# Exploring an antibody interface with a bacterial putative nucleotidyltransferase

The antibody fragment studied here covers a largely helical surface of a bacterial putative nucleotidyltransferase, where aromatic and charged side chains lie beside a short loop. All structures and effects on binding are computed, and none has been tested experimentally.

Target sequence: MVEMYMIWITSDRIEPTMKVKNVKIPIAQIKELCQLYHINKFALFGSVLRDDFMPNSDIDVLVEFQVGYTPGFFKLHQIQEEISQLFDGRKIDLVTPKFLNYQIRDQILDEMEVCYVAKG

Starting antibody: VH: EVQLVESGGGLVQPGGSLRLSCAASGFTSPFIPTHWVRQAPGKGLEWVAYINPHSGTTYYADSVKGRFTISADTSKNTAYLQMNSLRAEDTAVYYCAREGTGPPALYAVFEYWGQGTLVTVSS VL: DIQMTQSPSSLSASVGDRVTITCRASQSISNYLAWYQQKPGKAPKLLIYSASSLQSGVPSRFSGSRSGTDFTLTISSLQPEDFATYYCQQDQSLPLTFGQGTKVEIK

Predicted complex (target, then binder):
Amino acid sequence: MVEMYMIWITSDRIEPTMKVKNVKIPIAQIKELCQLYHINKFALFGSVLRDDFMPNSDIDVLVEFQVGYTPGFFKLHQIQEEISQLFDGRKIDLVTPKFLNYQIRDQILDEMEVCYVAKG
Amino acid sequence: EVQLVESGGGLVQPGGSLRLSCAASGFTSPFIPTHWVRQAPGKGLEWVAYINPHSGTTYYADSVKGRFTISADTSKNTAYLQMNSLRAEDTAVYYCAREGTGPPALYAVFEYWGQGTLVTVSS
Amino acid sequence: DIQMTQSPSSLSASVGDRVTITCRASQSISNYLAWYQQKPGKAPKLLIYSASSLQSGVPSRFSGSRSGTDFTLTISSLQPEDFATYYCQQDQSLPLTFGQGTKVEIK
């Protein structure tokens, strides 16, 4: 499971972009952003992975920062804006695992589409 | 090699206008958010404005909101501060500043600063 | 807005002294605090970020610490080049706010 996701995320020569059900995934740019901001995991979840995704729907994004690299509210908003530009300016709902409702956390982690996982 | 250079400061009468420029060079990305921070003579530092050049999102300190406009031209790697309806209390050295590109990149802290440009608002 | 209160406003010390500057936040800002050094006629220079992380190229005599909403910058053995004004800055939320500064003078 994790090894398959690592191939998709770290295989920049095999696939310059990846598509999930509703959007094109700019893997190379996501990798650069994650390296800049010390993000260990970048994943999509929610309606972007389902048939009820609408032209005006937000994109739900989960990021996991490296231990000790938790940004403040303002910086998190900046990162959200930068991710929005990677998806053609579409509104991004950015969350971290610590801010997920614990009642639905495991469901989201099971359903999410991982776009990037850091090596090491 | 990384450099921020402000220009456009000078003497202006109250109610007047001035446009400051912040030219960046040596950065690997033109999309780094830019801030303006000012310092009145003999006083401390005051954050003034912010722009994210990707989204065009801007924020302003209450003291300048409605009078100042920050903008960016990513093709020139340059940010601007248009200052209108200037008041005596706007007299300050204006610094442009950029956030970090290494380990401090996760924080809204200023790793890079220009030399500052003086704006004097006096009758 | 989050207010940052520095103390003292100024101090005099001799070369070799241990110098401590404090900064108090008006509300919780976690560890989202930076320290800057500014010499006359120059732009500020980042010393510490995230309360205690030393910026690259900054001498190890500088250190930062946090206790609740109280933050401390320490210079373990003051050098002649440390004559400057020091500012704290919170980066938790907008507006970004600075302390009013602490001027360190060499006796």
């Amino acid at each position: 499971m994790v090894e398959m996701y690592m191939i998709w995320i770290t295989s920049d020569r095999i696939e310059p972009t990846m598509k999930v059900k509703n959007v094109k995934i700019p893997i190379a740019q996501i990798k650069e952003l994650c390296q800049l901001y010390h993000i260990n995991k970048f994943a999509l979840f929610g309606s972007v992975l389902r048939d009820d995704f609408m032209p005006n729907s937000d994109i739900d994004v989960l990021v996991e920062f490296q231990v000790g690299y938790t940004p403040g509210f303002f910086k998190l908003h900046q990162i959200q804006e930068e991710i929005s530009q990677l998806f053609d300016g579409r509104k991004i709902d950015l969350v971290t695992p610590k801010f997920l409702n614990y009642q639905i956390r495991d469901q989201i982690l099971d359903e999410m589409e991982v776009c990037y996982v850091a090596k090491g | 090699e990384v450099q921020l250079v402000e220009s456009g400061g000078g003497l202006v009468q109250p109610g007047g206008s001035l446009r400051l420029s912040c030219a960046a060079s040596g950065f690997t990305s033109p999309f780094i958010p830019t801030h303006w921070v000012r310092q009145a003579p003999g006083k401390g530092l005051e954050w003034v404005a912010y722009i994210n050049p990707h989204s065009g999102t801007t924020y302003y300190a209450d003291s300048v909101k409605g009078r100042f406009t920050i903008s960016a031209d990513t093709s020139k790697n340059t940010a601007y501060l248009q200052m209108n309806s200037l008041r005596a209390e706007d007299t300050a050295v204006y610094y442009c500043a950029r956030e970090g590109t290494g380990p401090p990149a996760l924080y809204a802290v200023f790793e890079y600063w220009g030399q500052g440009t003086l704006v004097t608002v006096s009758s | 807005d989050i207010q940052m209160t520095q103390s003292p406003s100024s101090l005099s010390a001799s070369v070799g002294d241990r110098v401590t500057i404090t900064c108090r936040a008006s509300q919780s800002i976690s560890n989202y605090l930076a320290w800057y050094q500014q010499k006359p006629g120059k732009a500020p220079k980042l010393l510490i970020y995230s309360a205690s992380s030393l910026q690259s190229g900054v001498p190890s005599r500088f250190s930062g610490s946090r206790s609740g909403t109280d933050f401390t910058l320490t210079i373990s053995s003051l050098q002649p080049e440390d004559f400057a004004t020091y500012y704290c800055q919170q980066d938790q939320s907008l507006p970004l706010t600075f302390g009013q500064g602490t001027k360190v003078e060499i006796k």

Antibody residues are marked HC (heavy chain) or LC (light chain), and unmarked residues belong to the target. Numbering runs sequentially along each chain.

## HC Glu99→Gln

HC Glu99, in CDR-H3, forms a salt bridge with Lys75 and a hydrogen bond with Gln78. Can a neutral amide do the same job?

The substitution is predicted to be deleterious. The mutant's placement is uncertain, but losing the charge that pairs with Lys75 is a likely cause.

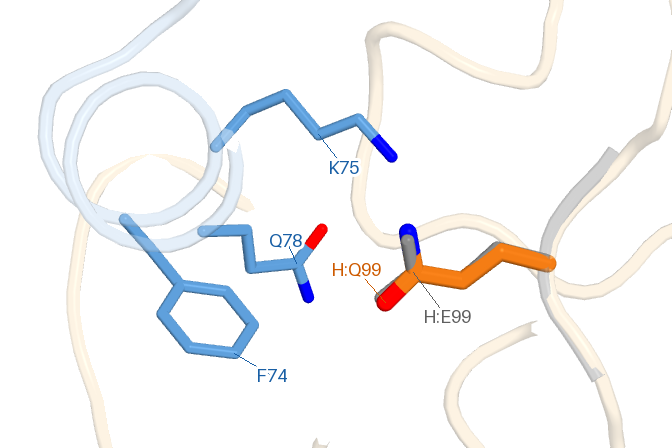
HC Glu99→Gln overlaid on the earlier pose near Phe74, Lys75 and Gln78, with the old side chain gray, the new one orange and target residues blue. The close-ups each come from a single predicted structure, whose polar contacts are dashed; some don't hold up in repeat predictions, and the text doesn't count them.

## LC Ser93→Lys

LC Ser93, in CDR-L3, only grazes Phe74. What does a long, positive side chain do here?

This mutant comes out behind in the prediction. With no reliable model of its binding, the reason stays open.

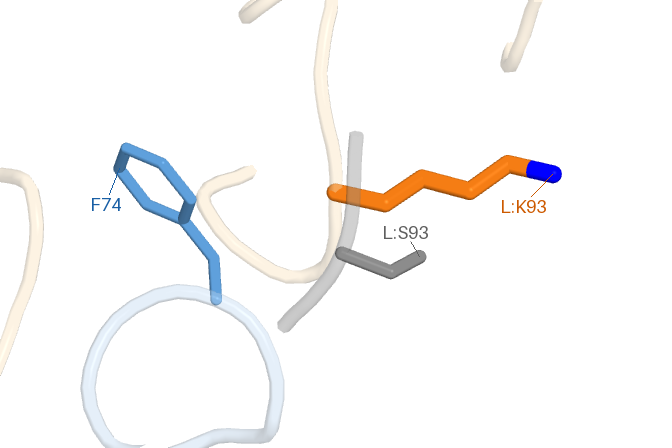
LC Ser93→Lys beside Phe74.

## HC Leu106→Trp

HC Leu106, in CDR-H3, nestles against Tyr37, His38, Phe65 and Tyr69. How does this aromatic pocket receive a larger ring system?

Tryptophan is predicted to destabilize the complex. No dependable arrangement emerges, perhaps because the indole is too bulky.

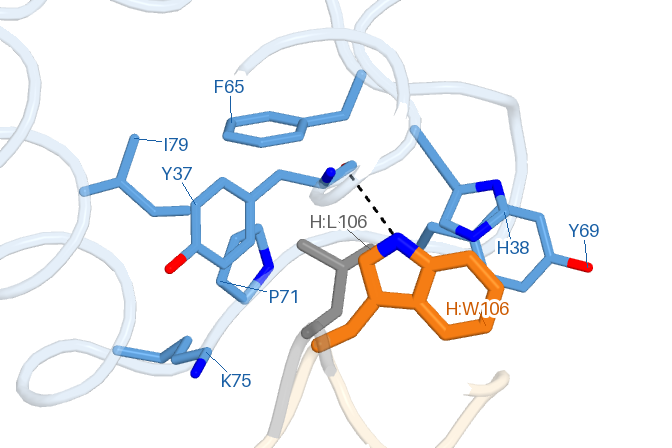
HC Leu106→Trp among Tyr37, His38, Phe65 and Tyr69.

## LC Leu96→Ile

LC Leu96, in CDR-L3, rests against Phe74. Does it matter where its side chain branches?

The prediction puts isoleucine behind. Its contacts cannot be trusted, though leucine's shape may suit the ring better.

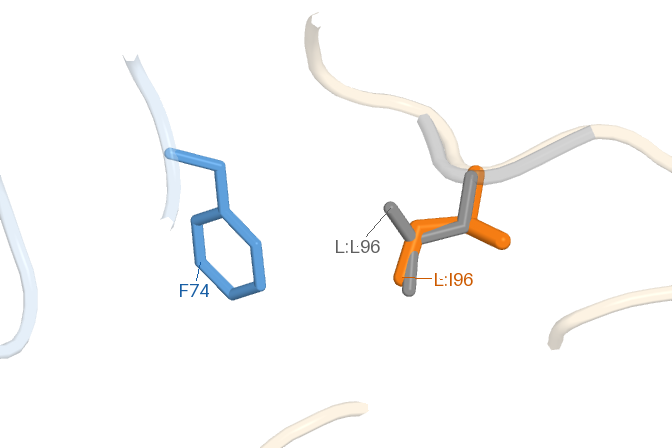
LC Leu96→Ile overlaid on the earlier pose beside Phe74.

## HC Leu106→Ile

What does the same swap do at HC Leu106, amid Tyr37, His38, Phe65 and Tyr69?

It is predicted to be strongly beneficial, and this mutant becomes the best design so far. Isoleucine trades His38 for Pro71 and keeps the other neighbors. HC Tyr107 and LC Gln92 gain hydrogen bonds to the backbones of Gly68 and Phe73, respectively. Branching nearer the main chain probably fits the pocket better and settles the surrounding loops.

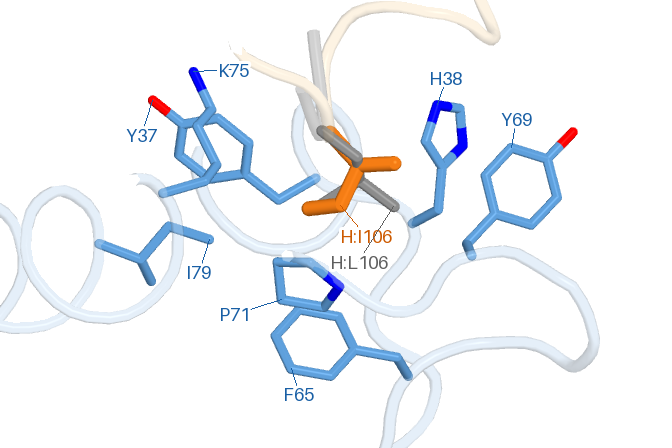
HC Leu106→Ile among Tyr37, His38, Phe65, Tyr69 and Pro71.

## HC Gly102→Ser

The backbone of HC Gly102, in CDR-H3, hydrogen-bonds to His38. What happens when this flexible position acquires a side chain?

Serine is predicted to stabilize the complex and is carried forward. It makes no lasting target contact, but the antibody shifts. HC His35 now meets Phe74, HC Tyr59 meets His77 and HC Pro104 meets Tyr69, while CDR-H2 loses some packing against Gln78, Glu81 and Glu82. The benefit seems indirect, perhaps arising from a changed loop shape.

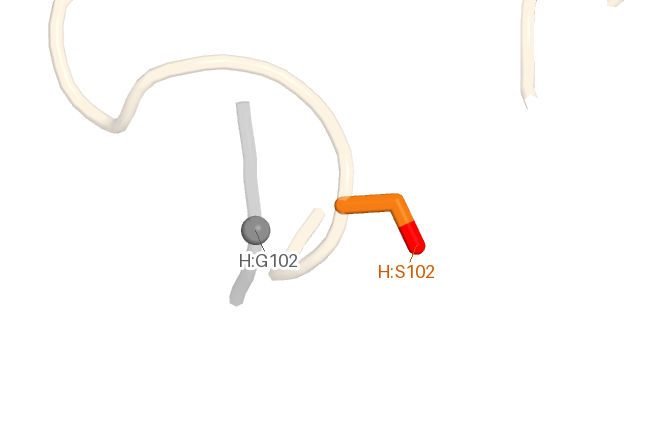
HC Gly102→Ser, with the previous antibody overlaid on the new pose.

## HC Glu99→Gln in the shifted complex

HC Glu99 still pairs with Lys75 but no longer bonds to Gln78. How does glutamine fare in this setting?

It comes out far behind in the prediction, again without a trustworthy placement. Both results suggest that the negative charge matters.

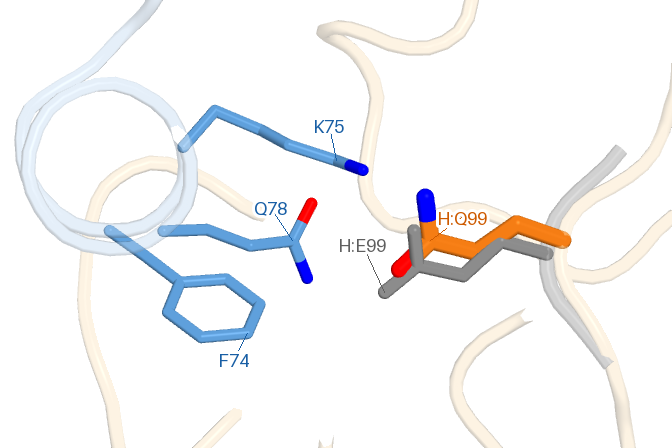
HC Glu99→Gln overlaid on the earlier pose near Phe74, Lys75 and Gln78.

## HC Ala105→Val

HC Ala105, in CDR-H3, touches Leu36 and Tyr37, and its backbone hydrogen-bonds to Lys75. What do two more methyl groups bring?

The predicted effect is deleterious. Valine keeps these contacts, but HC Ile106 loses Tyr37 and HC Tyr59 loses His77. The added bulk may nudge the antibody out of register.

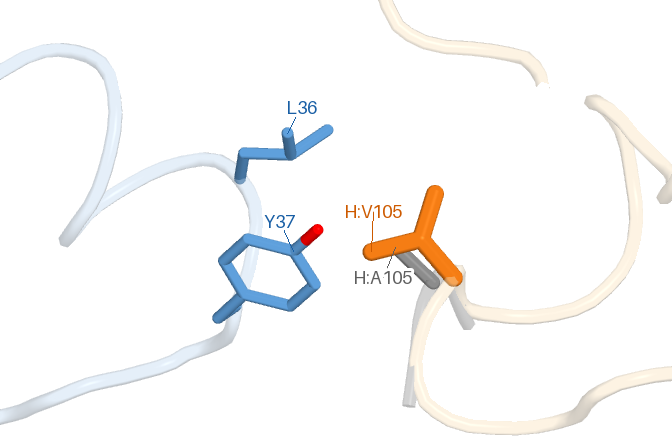
HC Ala105→Val beside Leu36 and Tyr37.

## HC Ile106→Gln

HC Ile106 now lies against Tyr37, Tyr69 and Pro71. How does a polar side chain compare?

Glutamine is predicted to destabilize the complex. It gains a hydrogen bond to the Tyr69 backbone but gives up Tyr37, and HC Asn52 loses its bond to Glu82. The new bond apparently cannot repay the lost hydrophobic fit.

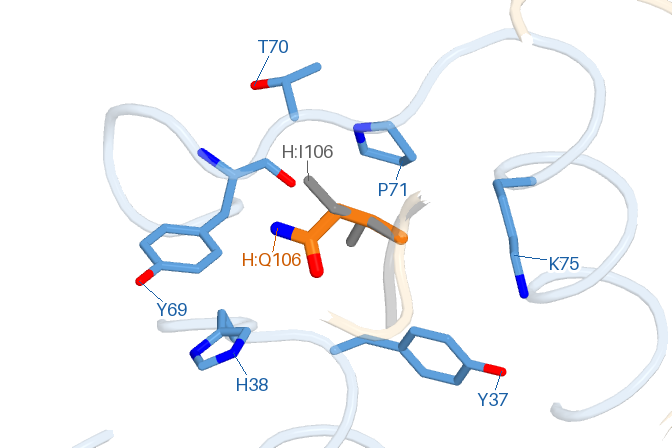
HC Ile106→Gln near Tyr37, Tyr69 and Pro71.

## LC Ser93→Pro

LC Ser93 lightly brushes Phe73 and Phe74. What follows from making its backbone rigid?

Proline is predicted to be strongly deleterious. It still skims Phe74, but LC Leu96 loses that ring. Since lysine also fell behind, CDR-L3 may need a small, unconstrained residue here.

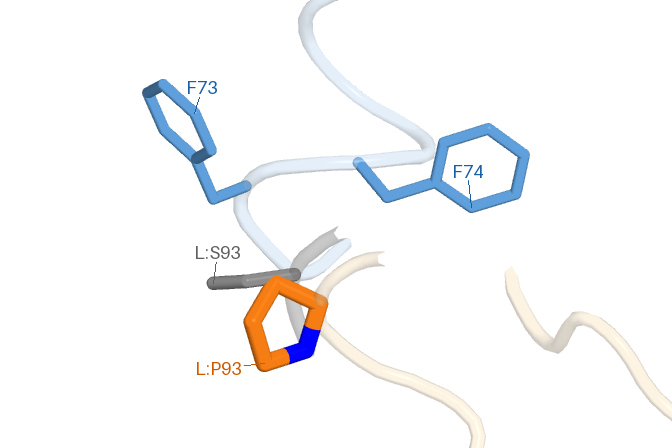
LC Ser93→Pro beside Phe73 and Phe74.

## LC Asp91→Phe

LC Asp91, in CDR-L3, makes only glancing contact with Phe74. How does an aromatic replacement fare?

This mutant falls far behind in the prediction. Its model is too uncertain to show why.

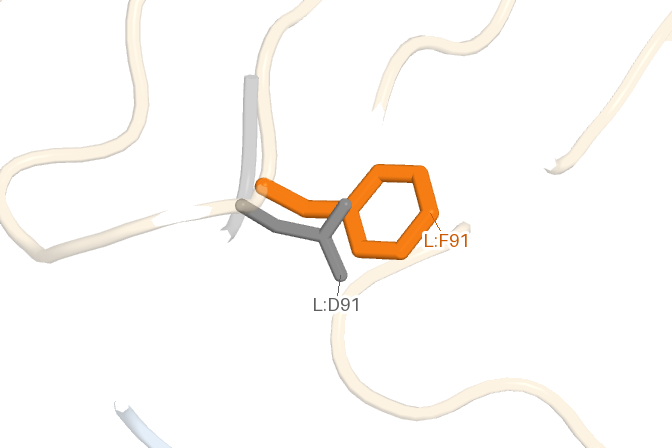
Close-up of LC Asp91→Phe.

## HC Tyr50→His

HC Tyr50, in CDR-H2, leans on Phe74 and hydrogen-bonds to Gln78. What changes with a smaller ring?

The substitution is predicted to be neutral, and tyrosine stays. Histidine keeps Phe74 but loses the Gln78 bond, while other contacts come and go. Ring packing may count for more than that bond.

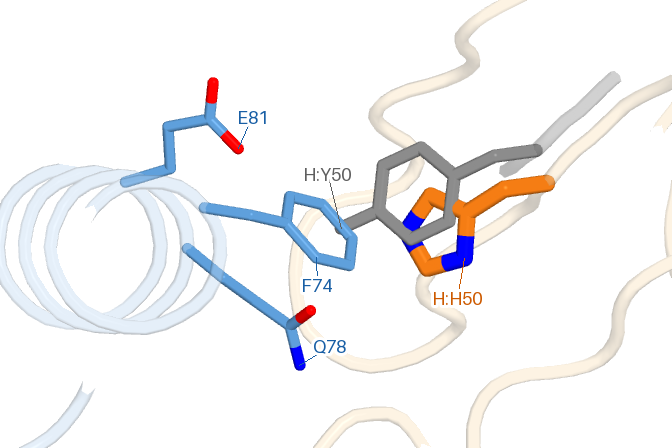
HC Tyr50→His near Phe74, Gln78 and Glu81.

## HC Tyr107→Phe

HC Tyr107, in CDR-H3, is now only marginally in touch with Gly68 and Lys75. Does its hydroxyl matter?

Removing it is predicted to be deleterious. Phenylalanine retains just the faint Lys75 contact. The hydroxyl's earlier bond to Gly68 hints at a polar role, though the present contacts explain little.

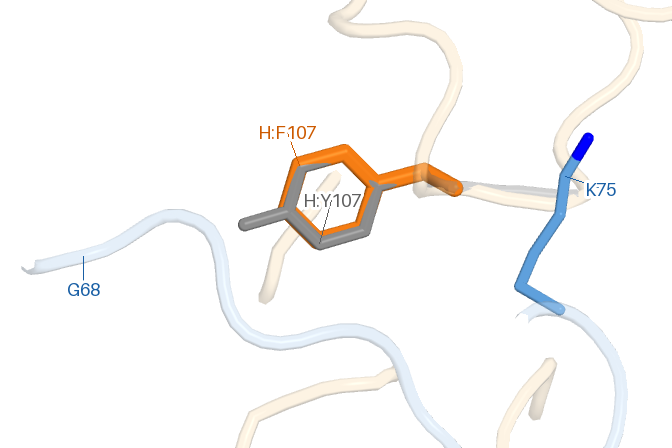
HC Tyr107→Phe near Gly68 and Lys75.

## HC His54→Phe

HC His54, in CDR-H2, sits against Glu82. How does a nonpolar ring behave beside this acidic residue?

The mutant comes out ahead in the prediction and becomes the best design so far. Phenylalanine keeps Glu82 and reaches Gln85 and Leu86, while HC Ser55 switches from Gln85 to Glu81. Covering Leu86 and the carbon stems of its polar neighbors probably supplies the gain.

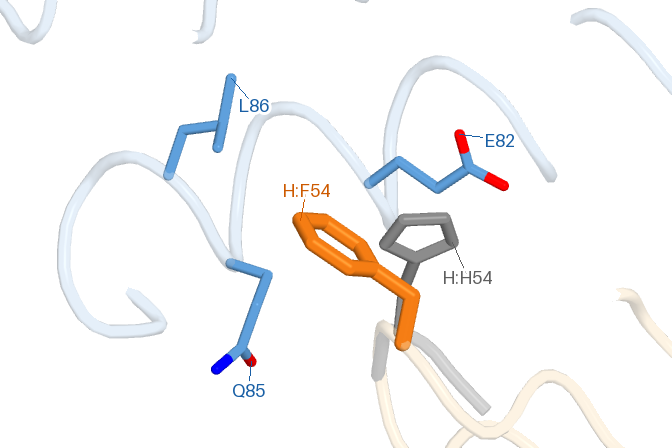
HC His54→Phe against Glu82, Gln85 and Leu86.

## LC Asp91→Asn

LC Asp91 still scarcely reaches Phe74. What if its size is kept and its charge removed?

Asparagine is predicted to destabilize the complex greatly. It has no persistent target contact, and the antibody moves, separating HC Thr57 from Glu81 and breaking the HC Tyr50 bond to Gln78. Together with the phenylalanine result, this suggests that the carboxylate helps organize the binding site.

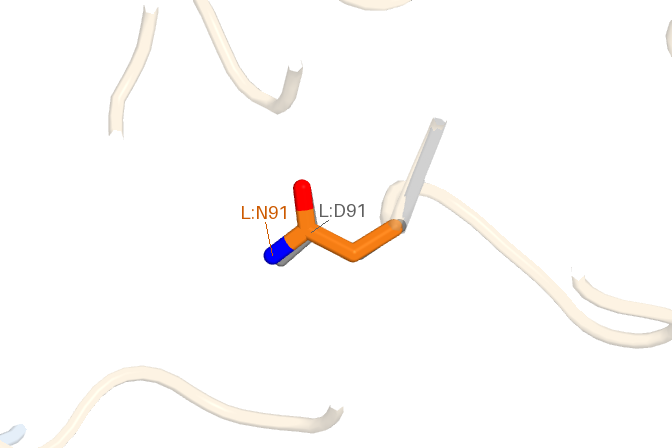
LC Asp91→Asn, with the previous antibody overlaid on the new pose.

## What the target asks of a binder

The best design overall combines HC Leu106→Ile, HC Gly102→Ser and HC His54→Phe. It comes out far ahead of the start in the prediction, with a confidently modeled interface.

Final antibody: VH: EVQLVESGGGLVQPGGSLRLSCAASGFTSPFIPTHWVRQAPGKGLEWVAYINPFSGTTYYADSVKGRFTISADTSKNTAYLQMNSLRAEDTAVYYCAREGTSPPAIYAVFEYWGQGTLVTVSS VL: DIQMTQSPSSLSASVGDRVTITCRASQSISNYLAWYQQKPGKAPKLLIYSASSLQSGVPSRFSGSRSGTDFTLTISSLQPEDFATYYCQQDQSLPLTFGQGTKVEIK

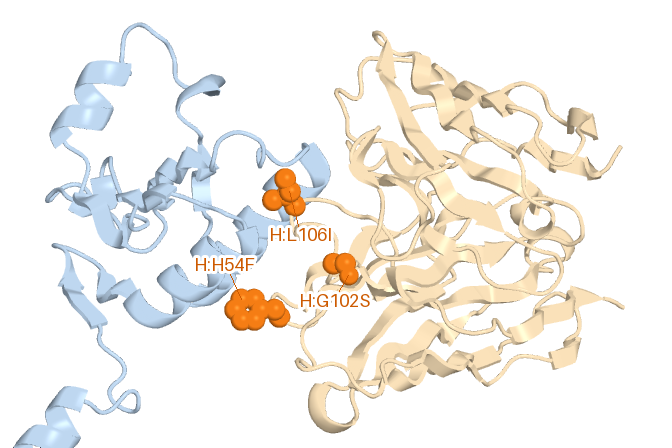
The final complex, with the target pale blue, the antibody pale orange and the substituted side chains as orange spheres.

The predictions favor enclosing Phe74 with rings and aliphatic side chains: HC His35, HC Tyr50, HC Ala108, LC Leu94 and LC Leu96. Lys75 calls for an acidic partner at HC 99. The pocket by Tyr37, Tyr69 and Pro71 prefers isoleucine at HC 106, and the patch around Leu86 suits phenylalanine at HC 54. LC Tyr32 and LC Gln92 hydrogen-bond to the target backbone from Thr70 to Phe74, while polar CDR-H2 residues engage Gln78, Glu81 and Glu82.

The models also favor serine at HC 102 and LC 93, tyrosine at HC 107 and aspartate at LC 91, despite their scant target contact. They argue against neutralizing HC Glu99 or LC Asp91, enlarging HC Ala105, placing a bulky or polar residue at HC 106, or putting isoleucine at LC 96 or proline or lysine at LC 93.